# Fitting a minibinder to an FMN reductase-like domain

A site that combines an exposed strand edge, hydrophobic patches and scattered charges poses a chemical problem: a binder must cover the nonpolar surface while giving partners to the polar groups it takes away from water. Here that site belonged to a eukaryotic NADPH-dependent FMN reductase-like domain-containing protein, and its partner was a 72-residue minibinder. All structures and binding effects below were predicted by computation, and none was measured.

Target sequence: MPDKTIALMLGSARTSGNARGLAAWLTSILDKQLNANTSGDSHDAFHIVLVDPTKSPHPLGPVVDGVRMPAMIRDPALYSSPAVREWSAFISSCSAVVVLTPQYNWGVPGELKNSFDHLYWEWRDKPVLIVTYGGHGGSKCAAQLKDILEGGLKMPVVEQPILITLPVEYIRADHRVPTDAPPPDFLQSYQEAVENAAQELKQLLSAPAKAVEH

Starting binder: MRELKIDPDSISISFNGYDEEDVRFVKGFLRLRYKGLLSDEEVEEVAARIMEAHKKNPGRPSSDSLRIKVKE

A model of the two together, with the target as the first chain:
């Protein structure tokens, strides 16, 4: 069986920020939980793709088609931008999404929202786990994402978002979550929540597709 | 040189590019995911193998993104 692909979408690529260190920590837990008890017997295996918003096909640019909004595009060939067509193909190939994002200005960072805005049908029925971080856990961003992704894009959302409260030292320039060194102690209190979220994500991935009404 | 406890070909992650930040991400993932199974030197070796495989098939996140598996 080919592996099921999970996109880990970063909301920030600020140089010397917390995103990559948090991503390494998060991915290590998700990979272990999702692939636990995966033997050589054809059980599902999960492949996590880190999506850095500073690398191709990003930036996608503004949504510019005044005639065909994304909800009108069922055939990806109708996206006029090669970058958007590439993005559509990648998302279509994914079985689930994990969002790892800071809160910017009480909400969803603009580049992350733009990545969602370019597509529509590709998101439908794909489970999503919301992980936010910030001085207050990114709670405003998480609430907005749930409304957008579950309500607007019809993605099944893992019930409890993970809201990582960064100690003040990690918001200022002095401290950062390291990428290739032991994670700070404050992340230990989120371990169980991430493990539980991974199991819920796995359950959502195993559920039958919603029945088509006849 | 002793045999690795983890098969480098069984690591199942990828990324939408290649640079020094990607190398650091891979090493960080390995140290955390396989804590107690890989020494620091083994992390360097496995990361190098992953990056080499990725380099042979460079690119963006797409339906054919490269994957490397490390056996547990």
């Amino acid at each position: 069986m080919p592996d099921k692909t999970i996109a880990l979408m970063l909301g920030s690529a600020r140089t010397s920020g917390n995103a990559r260190g948090l991503a390494a920590w998060l991915t290590s837990i998700l990979d272990k939980q999702l692939n636990a008890n995966t033997s050589g017997d054809s059980h599902d295996a999960f492949h996590i793709v880190l999506v850095d918003p500073t690398k191709s096909p990003h930036p996608l640019g503004p949504v510019v088609d005044g005639v065909r909004m994304p909800a009108m595009i069922r055939d990806p060939a109708l996206y006029s931008s090669p970058a958007v067509r590439e993005w559509s193909a990648f998302i279509s190939s994914c079985s689930a999404v994990v969002v790892l994002t800071p809160q910017y200005n009480w909400g969803v960072p603009g580049e992350l929202k733009n990545s969602f805005d370019h597509l529509y049908w590709e998101w439908r029925d794909k489970p999503v786990l919301i992980v936010t971080y910030g001085g207050h856990g990114g709670s405003k961003c998480a609430a907005q994402l749930k409304d957008i992704l579950e309500g607007g894009l019809k993605m099944p959302v893992v019930e409890q978002p993970i809201l990582i409260t960064l100690p003040v030292e990690y918001i200022r320039a002095d401290h950062r979550v390291p990428t290739d060194a032991p994670p700070p102690d404050f992340l230990q209190s989120y371990q169980e929540a991430v493990e539980n979220a991974a199991q819920e994500l796995k359950q959502l991935l195993s559920a039958p597709a919603k029945a088509v009404e006849h | 040189m002793r045999e690795l406890k983890i098969d480098p070909d069984s690591i199942s992650i990828s990324f939408n590019g290649y640079d020094e930040e990607d190398v650091r991400f891979v090493k960080g993932f390995l140290r955390l995911r396989y804590k107690g199974l890989l020494s620091d030197e083994e992390v360097e070796e496995v990361a190098a193998r992953i990056m080499e495989a990725h380099k042979k098939n460079p690119g963006r996140p797409s339906s054919d993104s490269l994957r490397i598996k490390v056996k547990e």

In the starting model, binder Ser12, Ser14 and Asn16 made backbone hydrogen bonds along the target strand bearing Ile48 and Leu50, while the binder's first helix lay against a target helix. Each design was built on the current lead, the best binder up to that point, and compared with it.

## N16D, P61L, S62K and S63I

The predicted call on these four loop replacements was sharply reduced binding. Binder Asn16 had hydrogen-bonded to the backbone of target Leu50, Asp52 and Ser56, whereas the other three positions had no lasting contact. The variant could not be placed reliably, leaving the cause unresolved, and it was dropped.

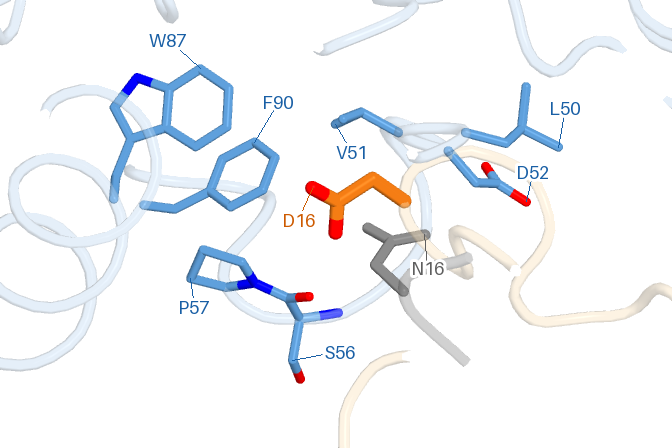
N16D overlaid on the earlier pose near target Leu50, Asp52 and Ser56, with the old side chain gray, the new one orange and target residues blue. Throughout, dashed lines are the polar contacts of just the one model drawn; the discussion ignores those that don't recur across predictions.

## F29L

Variant F29L showed a large loss in predicted affinity and was discarded. In the binder's first helix, Phe29 had rested against target Thr27, Ser28 and Asp31. With leucine, no dependable binding mode emerged, suggesting that a smaller aliphatic side chain could not substitute for the broad aromatic ring.

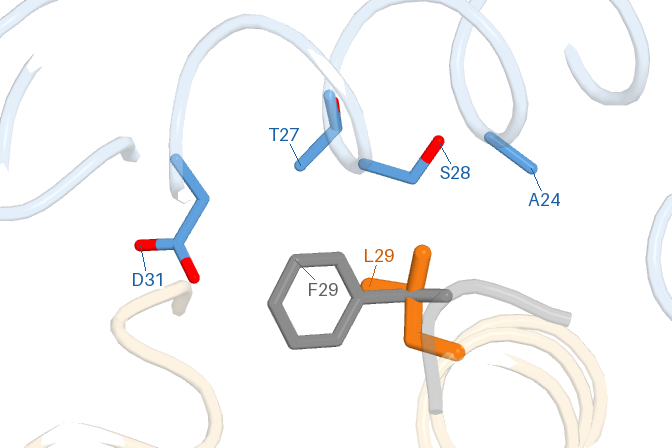
F29L beside target Thr27, Ser28 and Asp31.

## K27R, G28L and Y34Q

With K27R, G28L and Y34Q, the complex was expected to form far less readily. These binder helix positions had only grazed the target: Lys27 at Asp180, Gly28 at Ala24, Thr179 and Asp180, and Tyr34 at Asp31. Such light contacts did not explain why the variant found no clear placement. The current lead stayed.

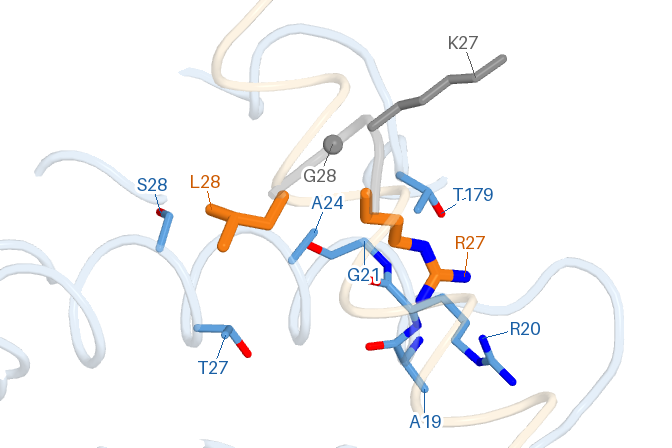
K27R and G28L overlaid on the earlier pose near target Arg20, Ala24 and Thr179.

## S12R, R24K and G28K

For S12R, R24K and G28K, the prediction was reduced binding. Binder Arg12 kept the backbone pairing with target Ile48 and gained a salt bridge to Asp3, but lost serine's hydrogen bond to the Phe46 backbone. Binder Lys24 loosened contact with target Thr179, while binder Lys28 reached the backbone of target Pro178 and Ala181. The new contacts may not have repaid the cost of immobilizing long, charged side chains. None of the replacements was kept.

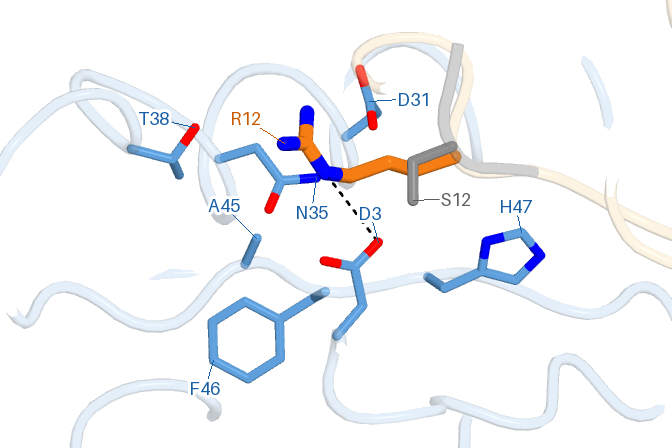
S12R beside target Asp3, Phe46 and His47.

## S14E, R24L and G28F

This variant suffered a steep loss in computed affinity and was set aside. Binder Ser14 had hydrogen-bonded to target His47, and binder Arg24 had leaned on target Thr179. A charge near nonpolar surface, or a ring crowded into glycine's place, could have been responsible, but the geometry was too uncertain to tell.

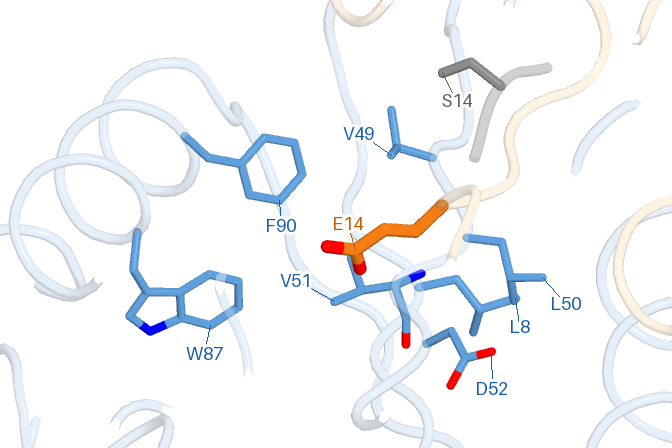
S14E overlaid on the earlier pose near target Val49, Leu50, Trp87 and Phe90.

## S12T, N16W and S62F

After these three loop replacements, the complex was predicted to form about as readily as before. Binder Thr12 stayed paired with target Ile48 and hydrogen-bonded to Asp31. Binder Trp16 exchanged asparagine's hydrogen bonds for packing against target Ser56, Pro57, Trp87 and Phe90, the last also touched by binder Phe62. Added packing may simply have offset lost polar bonds, and the current lead was retained.

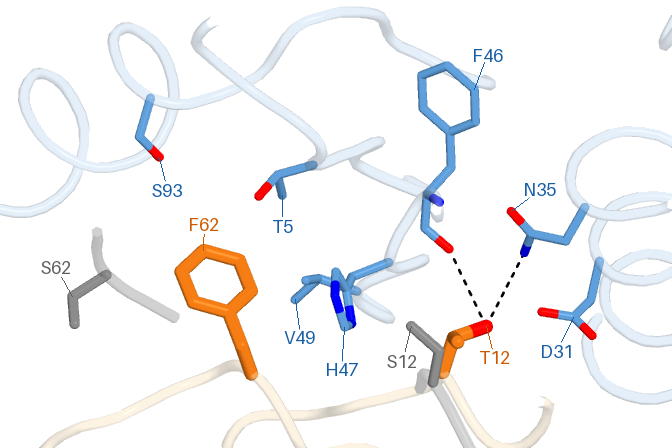
S12T and S62F near target Asp31, His47 and Val49.

## E21K, F29L, L32P and P61V

The computed verdict on this set was weaker binding, so it was not adopted. Binder Glu21 had touched target Arg20, and binder Leu32 had nestled against target Trp25, Ser28 and Pro183. Charge repulsion, a helix-disrupting proline and removal of the binder's Phe29 ring were all plausible liabilities, although no trustworthy pose was available to distinguish them.

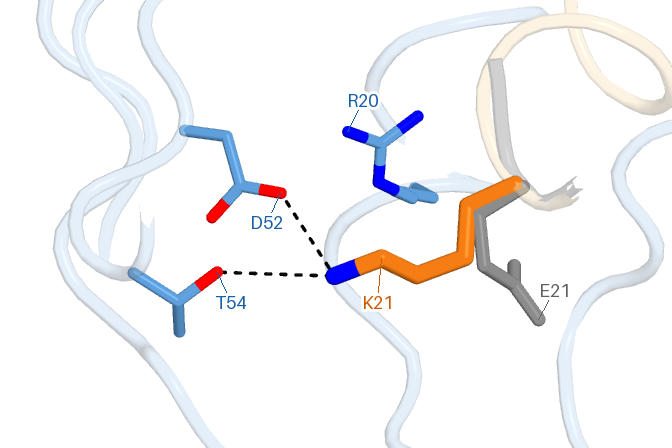
E21K beside target Arg20, Asp52 and Thr54.

## S14D, L32V and L66V

Assessed against the target, this variant lost much of its predicted affinity and had no settled orientation. It again put an acid at binder position 14, and it shortened Leu32 to valine, which suits helices less well. Either might have hurt, as might an indirect effect of replacing binder Leu66, which lacked stable target contact. The starting binder remained the current lead.

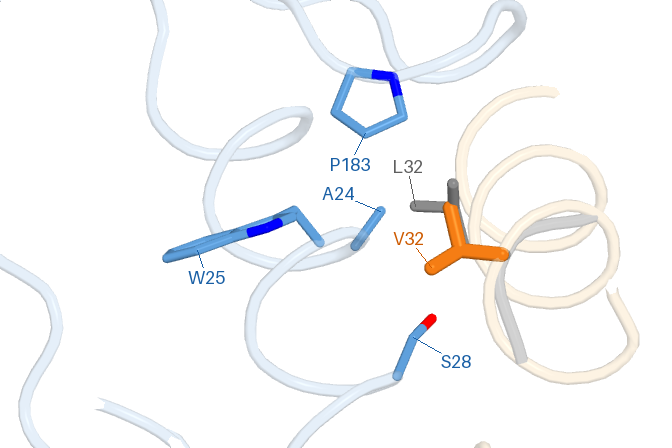
L32V beside target Trp25, Ser28 and Pro183.

## R33D

When the binder carried R33D, its complex was expected to form much less readily. Binder Arg33 had lain along target Ser28, Asp31 and Lys32, forming a salt bridge with Asp31. A short, acidic aspartate probably sacrificed that packing and turned attraction into repulsion. The design had no convincing placement and was dropped.

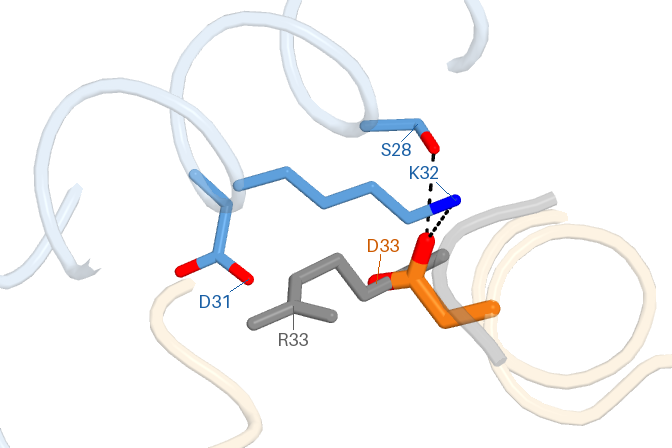
R33D beside target Ser28, Asp31 and Lys32.

## S14Y

The predicted call on S14Y was enhanced binding. Binder Tyr14 gave up serine's hydrogen bonds to target His47 and Ile48, kept the backbone pairing with Leu50, and packed against Val51, Pro57, Trp87 and Phe90. An aromatic ring likely suited this hydrophobic patch better than a small hydroxyl or an acid.

The pose also shifted. Binder Ile11 met target Thr27 and Ile48, and binder Ser12 added a backbone bond to target Leu50, while binder Arg24 left target Thr179. This design became the current lead.

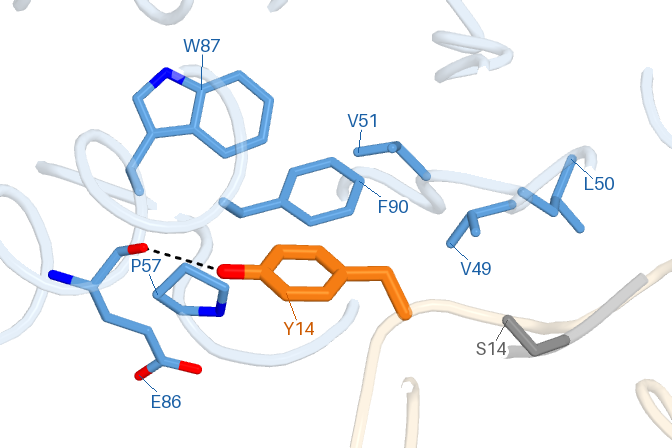
S14Y near target Val51, Pro57, Trp87 and Phe90, with the old binder laid onto the new pose.

## I11A, N16D and L66I

This variant brought a gain in modelled affinity, and all three replacements were carried forward. Binder Ala11 traded isoleucine's packing for a backbone hydrogen bond to target Ile48, taking over from binder Ser10, which now bonded to target Asp31. Binder Asp16 only brushed target Lys55, and binder Ile66 made no persistent contact.

A smaller residue at position 11 may have eased strand pairing, but its effect was not isolated. N16D was perhaps tolerated here because Asn16 had already lost its contacts in the shifted pose.

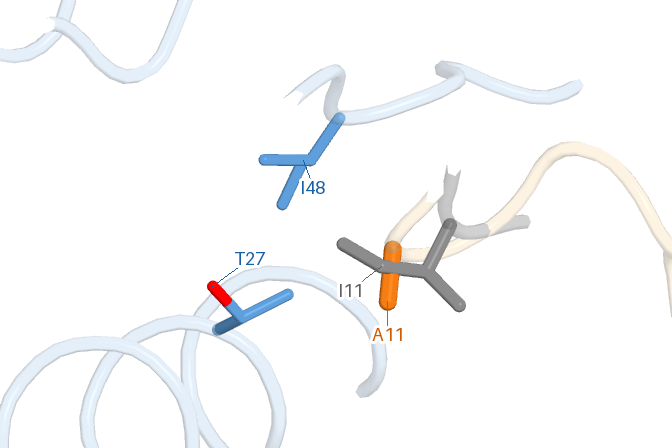
I11A beside target Thr27 and Ile48.

## S10D, I13L, F29M and S65H

With these replacements, the complex was predicted to form far less readily, and the current lead was kept. Binder Asp10 put an acid where serine had bonded to target Asp31, binder Leu13 reshaped a side chain resting on target Leu50, and Met29 removed the binder's Phe29 ring. Without a reliable structure, none could be singled out.

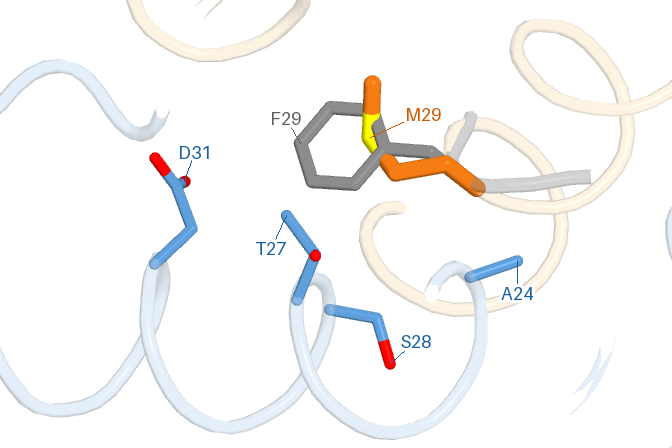
F29M overlaid on the earlier pose near target Thr27, Ser28 and Asp31.

## D7N

For D7N, the prediction was essentially unchanged binding. This binder loop residue exchanged a hydrogen bond to target His47 for contact with Ser42, while binder Tyr14 gained a hydrogen bond to target Glu86. The changes apparently balanced, and the design did not displace the current lead.

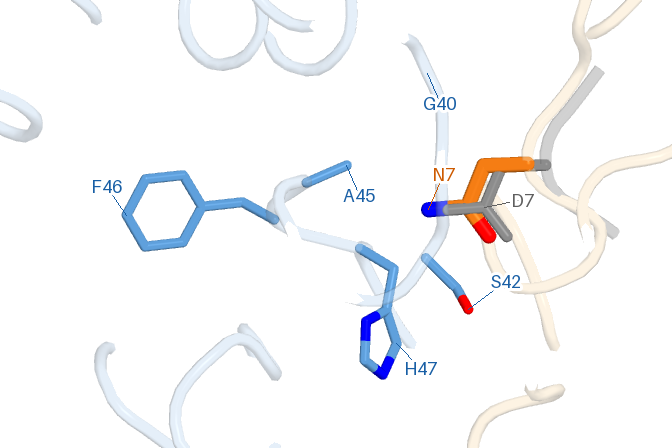
D7N near target Ser42, Ala45 and His47.

## R2K, D7N, S63P and S65L

This variant gained predicted affinity and became the current lead. Binder Leu65 packed against target Ser42, where serine had only skimmed Gly40. Binder Asn7 lightly touched target Ala45 and His47, while the binder's Lys2 and Pro63 had no regular target partners. Binder Tyr14 lost its packing with target Val51 and Trp87, so contacts explained the gain poorly. Leucine's packing or loop stiffening by proline may have helped, but neither was tested alone.

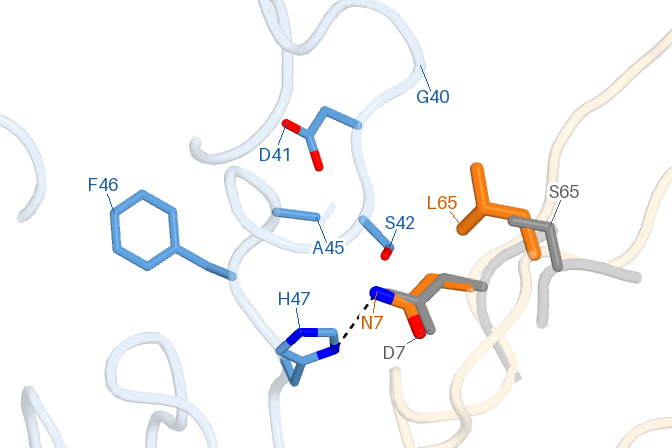
D7N and S65L near target Gly40, Ser42 and His47.

## L32R

Once the binder underwent L32R, its complex was expected to form far less readily. Binder Arg32 abandoned leucine's contacts with target Trp25 and Pro183, instead touching Ala24 and Ser28 and hydrogen-bonding to the backbone of Thr179 and Ala181. Binder Ser10 and Arg33 also lost contacts, and binder Asp22 approached the like-charged target Asp52. The new polar bonds apparently could not compensate, and the replacement was rejected.

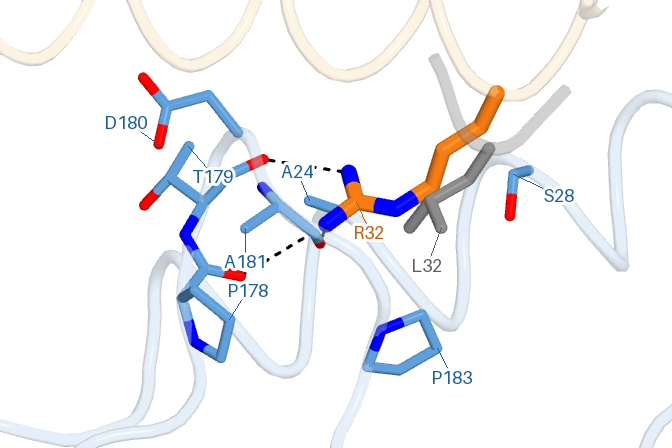
L32R near target Ala24, Thr179, Ala181 and Pro183.

## The resulting binder

The best design combined R2K, D7N, I11A, S14Y, N16D, S63P, S65L and L66I. It was predicted to bind far better than the starting binder, with a confidently modelled interface.

Final sequence: MKELKINPDSASIYFDGYDEEDVRFVKGFLRLRYKGLLSDEEVEEVAARIMEAHKKNPGRPSPDLIRIKVKE

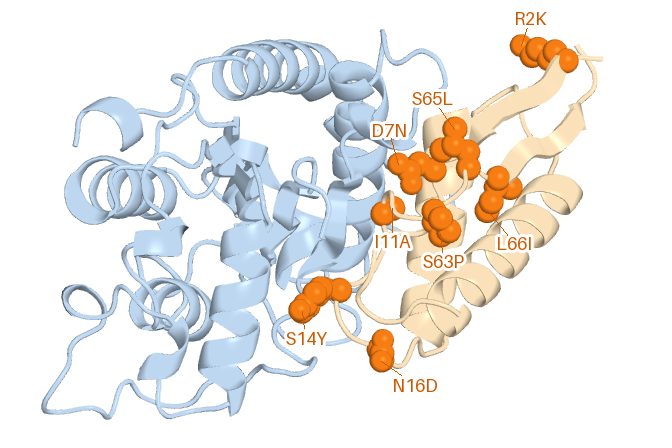
The final complex, with the target pale blue, the binder pale orange and side chains that differ from the start as orange spheres.

## What this target wants from a binder

The predictions favored backbone pairing from binder positions 11, 12 and 14 to target Ile48 and Leu50, with alanine sufficient at 11. Tyrosine at 14, finally resting against target Val49 and Phe90, was the only replacement shown to help on its own.

Along the binder helix, they favored aromatic Phe29 against target Thr27 and Ser28, hydrophobic Leu32 against target Trp25 and Pro183, and positive Arg33 opposite target Asp31. Binder Phe25 added packing, and salt bridges joined binder Asp19 and Asp22 to target Lys55 and binder Arg31 to target Asp180, although those positions were never varied.

The predictions disfavored removing the ring at binder position 29, putting arginine at 32 and reversing the charge at 33. Acids at 14 and larger residues at 28 also looked unfavorable, but appeared only in combinations. Overall, the models preferred aromatic packing added beside the paired strand, with the helix's existing anchors left intact.